# Substitutions at an antibody interface with a DUF1508 protein

A helical glycine, touched by all three heavy-chain CDRs of the starting antibody Fv, marked the binding site on the target, a DUF1508 domain-containing protein from Flavobacteriia. All structures and binding outcomes described here were computed predictions, not measurements.

Target sequence: MSAFIISKRINDEYKFEFTSRRGKVIFTSNNFELKFECEDEIEFLKATVGDAVFLKFKSSRGKFFFRLIIHDKEMAISRKYTTQLLLQKGIDEIIKYASKSEILDFSNNDFTFFDDLEQEQ

Starting Fv: VH: EVQLVQSGAEVKKPGESLKISCKGSGYTFTFGPIGWVRQMPGKGLEWMGDIGPVSLKPYYSEKFKVQVTISADKSISTAYLQWSSLKASDTAMYYCARASMSQNQAYAYWGQGTLVTVSS VL: DIVMTQTPLSLSVTPGQPASISCRSSQSLDQYIAIGVVHWYLQKPGQSPQLLIYEVSNRYEGVPDRFSGSGSGTDFTLKISRVEAEDVGVYYCMQTLQRPYTFGQGTKVEIK

Predicted structure:
């Protein structure tokens, strides 16, 4: 199932990620100081995904990513993909599933997460 | 089949108001902004602005910001372009187009156009 | 605003011969920041514009392979390897890097 995942970083800031049906991260939000800000942003994104612009980029290392922009605000940045085809599949999954995906909250101090090391692919 | 069907041609006098429409079908209207493009007689295409179909928040090209209003009604899958007071210089063909969210906002689908003629 | 400048503004071509249309942007469109933000349209006489090439170089569904696009930075090109009578019309480039989106002035292609 595609889902939004809320987690808490070591610095006590919150973030959310949107994951594919296979559990792979598609995009990661900015950081939030308060959990309700993170939750509100998820609900806003879910309600407004139809207005989204997926601006595509090629990184200096030859990988592909997008910035998710709604109403001129950058909502999230995708993980790096090796091909434009894989990037496109990520975009298509957001368009199809994001508005109806569940929110799973992993921020209640049940586990320690590996913050900055988990985002490298 | 994705279609954008625009309202019929209009003949107006300066100072009159006008609202033209663009009705979408064959797709989920709340996915993908609708843009408006002006083409003056014998001239090229000019981007006027667009509207997010969920928020109904318009963005205007500066040239058109005070001249027109862009709006939409989600319940009938329709976007609108309107003038409160037409000028002869508003005589043009007006197209609506749907942006492709997955193809960097390329306009893959266009309405048939609405010819607006404003003359005294 | 990003200005898109097309050259030539008109082109008269013998059937079967190649044609090339250039589009230059007033600022770079690909400095590691964005890719695929230039699109090409054909407006045939009396018709609405139709998408030919999206994201610089990808042919839209149903577009013949005699059409190709290329370019980067400020310089973008649409090529027709062998012009046919049905290719007559006005060709426009468009940038969608940032609002306001902008079109080139158009290039009229005619058969002589």
């Amino acid at each position: 199932m595609s889902a939004f995942i809320i987690s808490k970083r070591i610095n006590d800031e919150y973030k959310f990620e949107f994951t594919s049906r296979r559990g792979k991260v598609i995009f990661t939000s900015n950081n939030f100081e308060l959990k309700f800000e993170c939750e509100d942003e998820i609900e806003f994104l879910k309600a407004t995904v139809g207005d989204a612009v997926f601006l595509k980029f090629k990184s200096s290392r030859g990988k592909f990513f997008f910035r998710l922009i709604i109403h001129d605000k950058e909502m999230a940045i995708s993980r790096k993909y090796t091909t434009q085809l894989l990037l496109q599949k990520g975009i298509d999954e957001i368009i199809k599933y994001a508005s109806k995906s569940e929110i799973l909250d992993f921020s209640n101090n049940d586990f320690t997460f590996f913050d900055d090391l988990e985002q490298e692919q | 089949e994705v279609q954008l069907v625009q309202s019929g041609a209009e003949v107006k006098k300066p100072g009159e108001s006008l609202k033209i429409s663009c009705k979408g079908s064959g797709y989920t209207f709340t996915f993908g902004p609708i843009g408006w493009v002006r083409q003056m007689p014998g001239k090229g295409l000019e981007w006027m602005g667009d509207i997010g179909p969920v928020s109904l928040k318009p963005y205007y090209s500066e040239k058109f910001k005070v001249q027109v209003t862009i709006s939409a009604d989600k319940s009938i899958s329709t976007a609108y372009l309107q003038w409160s007071s037409l000028k002869a210089s508003d005589t043009a063909m007006y197209y609506c187009a749907r942006a492709s969210m997955s193809q960097n906002q390329a306009y893959a689908y266009w309405g048939q156009g609405t010819l607006v003629t404003v003359s005294s | 605003d990003i200005v898109m400048t097309q050259t030539p503004l008109s082109l008269s071509v013998t059937p079967g011969q190649p044609a090339s249309i250039s589009c230059r942007s007033s600022q770079s469109l690909d400095q590691y920041i964005a890719i695929g933000v230039v699109h090409w349209y054909l407006q045939k006489p009396g018709q609405s514009p139709q998408l030919l090439i999206y994201e610089v170089s990808n042919r839209y569904e149903g577009v013949p392979d005699r059409f190709s696009g290329s370019g980067s930075g400020t310089d973008f090109t649409l090529k027709i390897s062998r012009v046919e009578a049905e290719d007559v019309g006005v060709y426009y480039c468009m940038q969608t890097l940032q609002r306001p989106y902008t079109f080139g002035q158009g290039t009229k292609v005619e058969i002589k």

Numbering is sequential along each chain, and binder residues carry the prefix VH or VL. VH gathered around that glycine, target G50, and its neighbor D51, while VL lay along the strand containing target K56 and F57. Each candidate was compared with the parent sequence, meaning the best design up to that point.

## CDR-H3 and the light-chain loops

With VH M101Q swapped in, the Fv was predicted to bind much like the parent sequence, which was kept. The CDR-H3 methionine had rested against target G50, A52, F54 and I95. Glutamine still met G50 and F54 and hydrogen-bonded to the backbone of V49, G50 and A52, so polar contacts may have offset the lost hydrophobic packing.

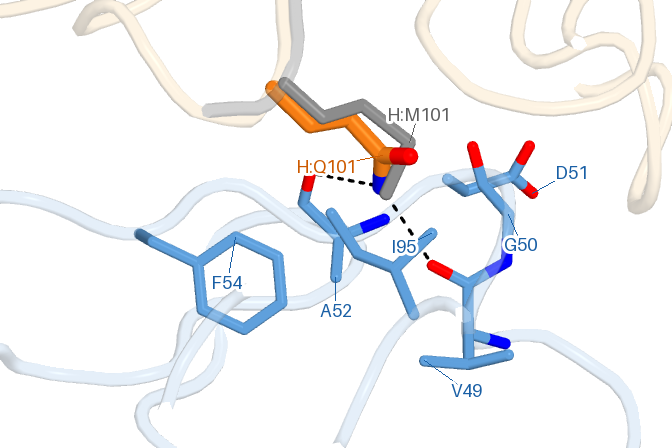
VH M101Q, with the old side chain in gray, the new one in orange, and target residues including G50, F54 and I95 in blue. These views use one predicted model apiece and draw its polar contacts as dashes; the description keeps to bonds found in a majority of the models.

VL A34Q seemed to diminish predicted affinity and was dropped. In CDR-L1, alanine had fitted against target L55 and F57, whereas glutamine retained only F57. A small nonpolar side chain probably suited this hydrophobic patch better.

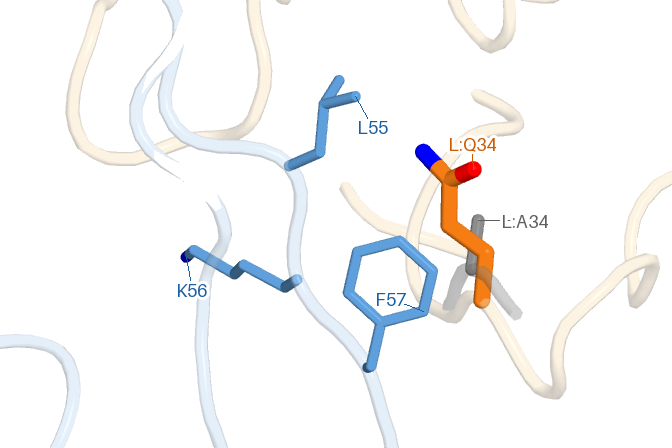
VL A34Q beside target L55, K56 and F57.

Computed affinity after VL R99Y stood below that of the parent sequence, so arginine stayed. This CDR-L3 residue had only grazed target V53, and the candidate could not be placed reliably, leaving the decline unexplained.

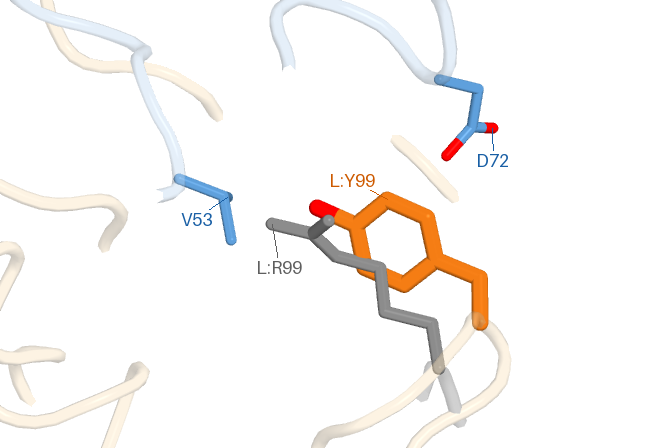
VL R99Y with target V53 and D72.

## The heavy-chain loops around target G50 and D51

In silico, VH G52N lowered affinity sharply, and it was rejected. The CDR-H2 glycine had made marginal contact with target D51. No dependable binding geometry emerged for asparagine, so the contacts offered no explanation.

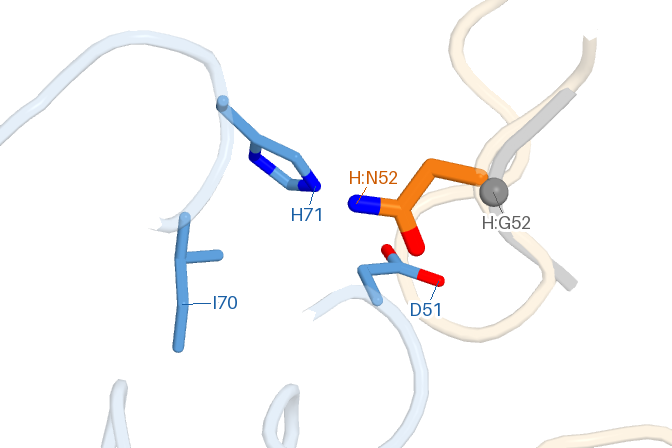
VH G52N overlaid on the parent's pose, near target D51, I70 and H71.

Swapping in VH G52Q gave a stronger predicted binder, which became the parent sequence. Glutamine packed against target D51, which glycine had hardly reached. Given the asparagine result, the benefit probably depended on how the side chain fitted, beyond simply adding an amide.

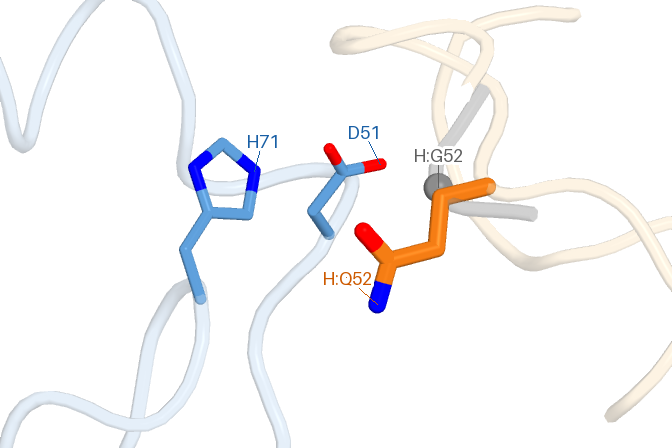
VH G52Q with target D51 and H71.

VH V54S appeared to cut modelled affinity severely and was discarded. Valine in CDR-H2 had covered target T48, G50 and D51. Serine kept the T48 contact and the main-chain hydrogen bond to D51, and added a bond to the G50 backbone. However, packing on G50 and D51 disappeared, as did that of VH S55 on target H71. The new bond apparently could not replace valine's branched nonpolar surface.

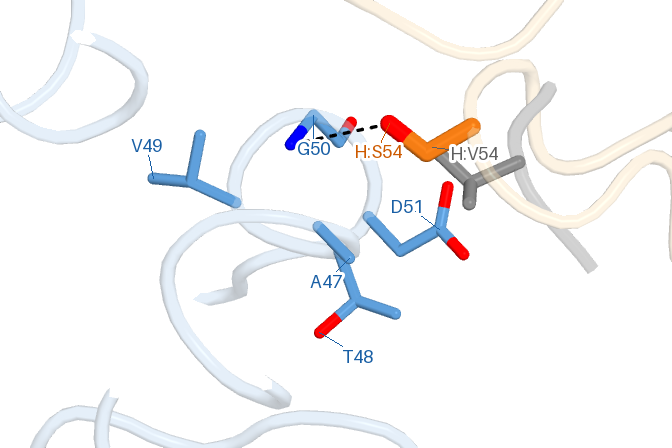
VH V54S against target T48, G50 and D51.

Predicted affinity after VH M101Q, now combined with VH Q52, fell below that of the parent sequence, and methionine was retained. It had contacted target G50, A52 and I95. Glutamine packed against G50, F54 and I95 and again bonded to the backbone of V49, G50 and A52. These contacts did not explain why it fared worse in this background.

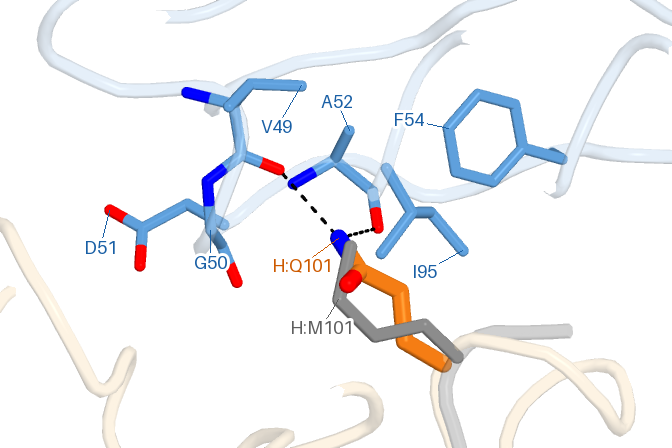
VH M101Q among target V49, G50, A52, F54 and I95.

In the calculations, VH G32R greatly reduced affinity, and it was not kept. The CDR-H1 glycine had shared a backbone-to-backbone hydrogen bond with target G50, which arginine merely brushed. The pose shifted: VH F31 lost target V49 and I95, and VH M101 lost G50, although VH S55 gained a hydrogen bond to target H71. The close backbone approach probably left no room for a long side chain.

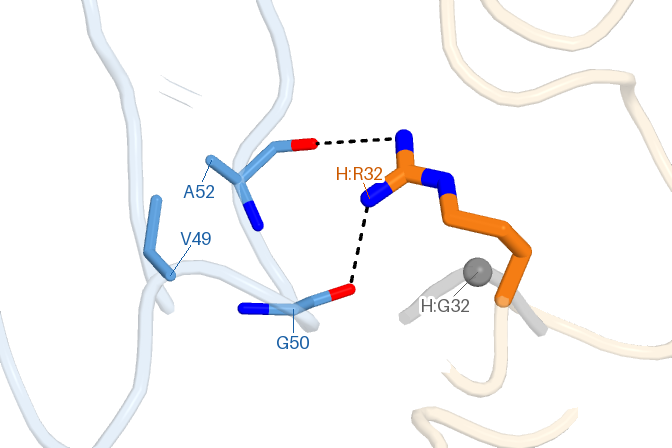
VH G32R near target V49, G50 and A52.

With VH P53T, the Fv ended up a stronger predicted binder and became the parent sequence. Proline in CDR-H2 had only skimmed target G50 and D51, whereas threonine hydrogen-bonded to D51 through its backbone. Proline lacks an amide hydrogen, so the gain plausibly came from supplying a main-chain donor near the aspartate.

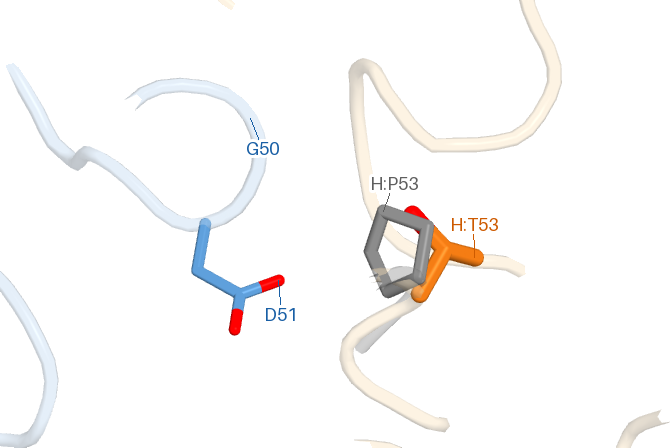
VH P53T beside target G50 and D51.

## CDR-L1 along the target strand

VL I35S seemed to leave computed affinity intact, and the parent sequence stood. Isoleucine had packed against target K56, F57 and F64 and paired with the K56 backbone, while serine kept only a faint contact with K56. Why these losses cost so little was unclear.

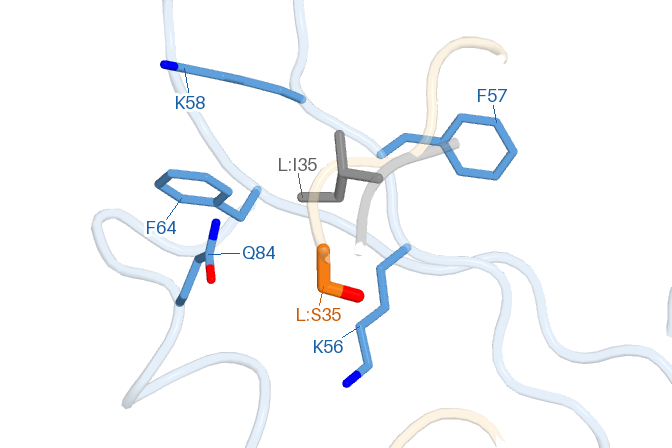
VL I35S with target K56, F57 and F64.

Expected affinity after VL I33G rose above that of the parent sequence, and the substitution was carried forward. Isoleucine had lain at the fringe of target K56 and F57. Glycine formed a main-chain hydrogen bond with the backbone of target K58, perhaps because its small size and flexibility let the loop approach the strand.

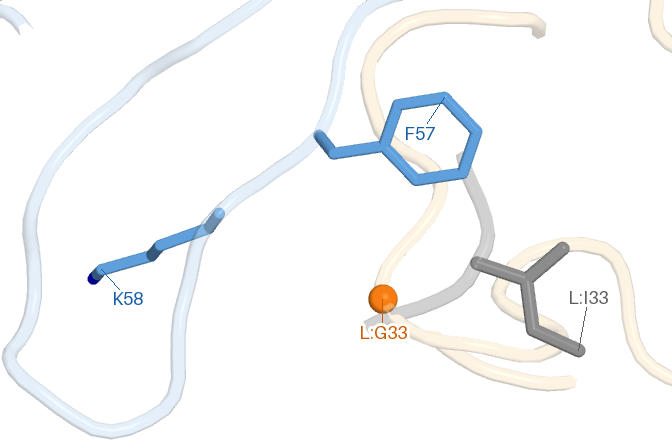
VL I33G alongside target F57 and K58.

## The heavy-chain face of the site

In silico, VH T30P weakened binding, and it was set aside. The CDR-H1 threonine had lightly touched target G50 and D51, and proline grazed only G50. The main losses lay elsewhere: VH F31 left target V49, VH V54 left target T48, and VH G32 lost its backbone bond to G50. Proline's rigid ring may have distorted the loop.

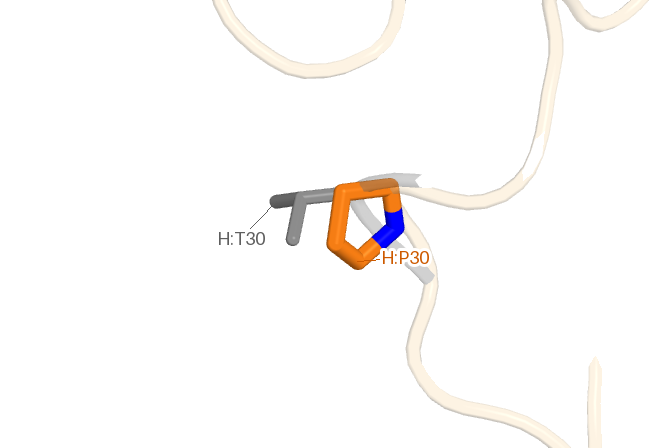
VH T30P, with no target residue near enough to be drawn.

Introducing VH G32E produced a far weaker predicted binder, so glycine remained. Glutamate scarcely reached target G50, the backbone bond vanished, and VH F31 lost target V49. Since arginine had also fared badly, size or backbone geometry was a likelier cause than the sign of the charge.

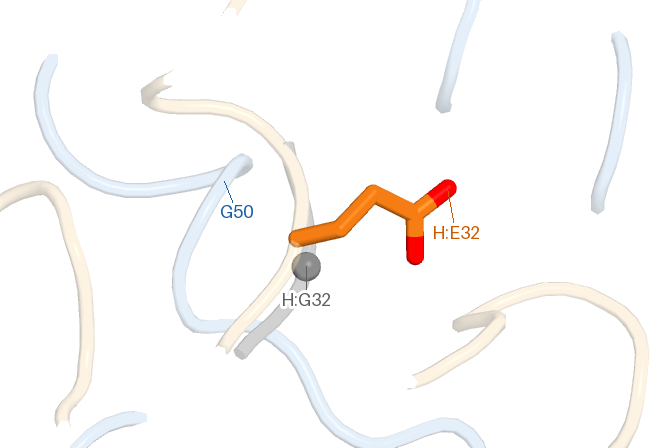
VH G32E next to target G50.

VH M101Q, applied to the updated parent sequence, appeared to leave predicted affinity unchanged and was not adopted. Glutamine traded methionine's packing on target A52 and I95 for hydrogen bonds to the backbone of V49, G50 and A52. In no background had those bonds brought a gain, possibly because burying an amide carries a desolvation cost.

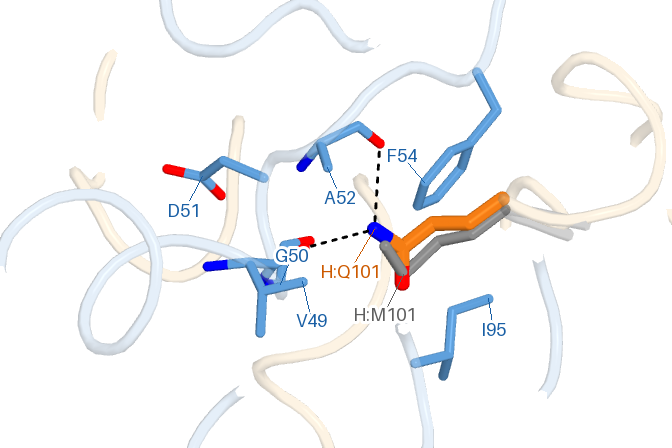
VH M101Q facing target V49, G50, A52, F54 and I95.

Modelled affinity after VH Q52P stood level with that of the parent sequence, which kept its glutamine. Both residues packed against target D51. VH Y59 gained contact with target D72, while VH S55 lost a hydrogen bond to D51. The tie suggested that packing at this CDR-H2 position mattered more than glutamine's amide.

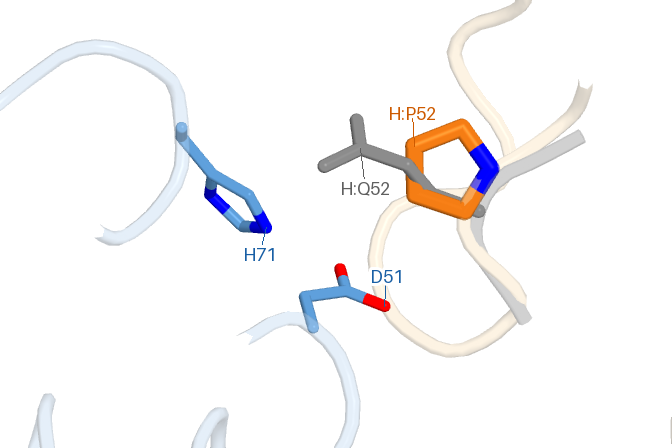
VH Q52P near target D51 and H71.

## The whole interface

The best design combined VH G52Q/P53T with VL I33G. It was predicted to bind far better than the starting Fv, and its interface was modelled with confidence.

Final Fv: VH: EVQLVQSGAEVKKPGESLKISCKGSGYTFTFGPIGWVRQMPGKGLEWMGDIQTVSLKPYYSEKFKVQVTISADKSISTAYLQWSSLKASDTAMYYCARASMSQNQAYAYWGQGTLVTVSS VL: DIVMTQTPLSLSVTPGQPASISCRSSQSLDQYGAIGVVHWYLQKPGQSPQLLIYEVSNRYEGVPDRFSGSGSGTDFTLKISRVEAEDVGVYYCMQTLQRPYTFGQGTKVEIK

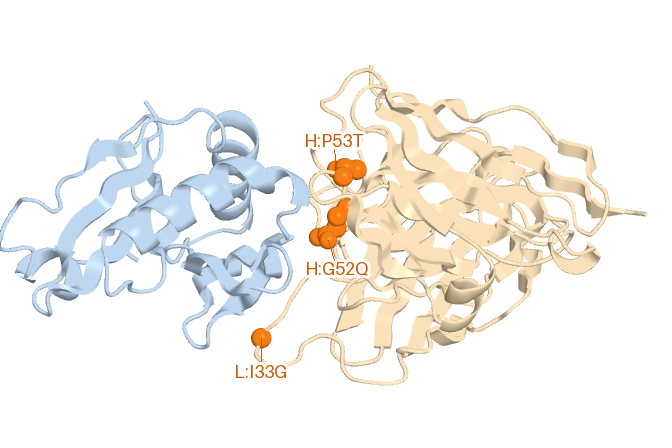
The final complex, with the target in pale blue, the binder in pale orange, and side chains that differ from the start as orange spheres.

The predictions favored a binder that brought its backbone close to this target. Around target G50 and D51, that meant glycine at VH 32, a residue able to pack on D51 at VH 52 (glutamine or proline), an available backbone amide at VH 53, and nonpolar valine at VH 54. VH F31 and M101 covered target G50 and I95, and glutamine at best matched that methionine. Along the target strand from K56 to K58, the preference was for glycine at VL 33 and alanine at VL 34, while VL 35 accepted isoleucine or serine. VL E55 formed a salt bridge with target K56 but was never varied.

The predictions argued most strongly against long charged side chains at VH 32, asparagine at VH 52 and serine at VH 54. They also disfavored proline at VH 30, glutamine at VL 34 and tyrosine at VL 99.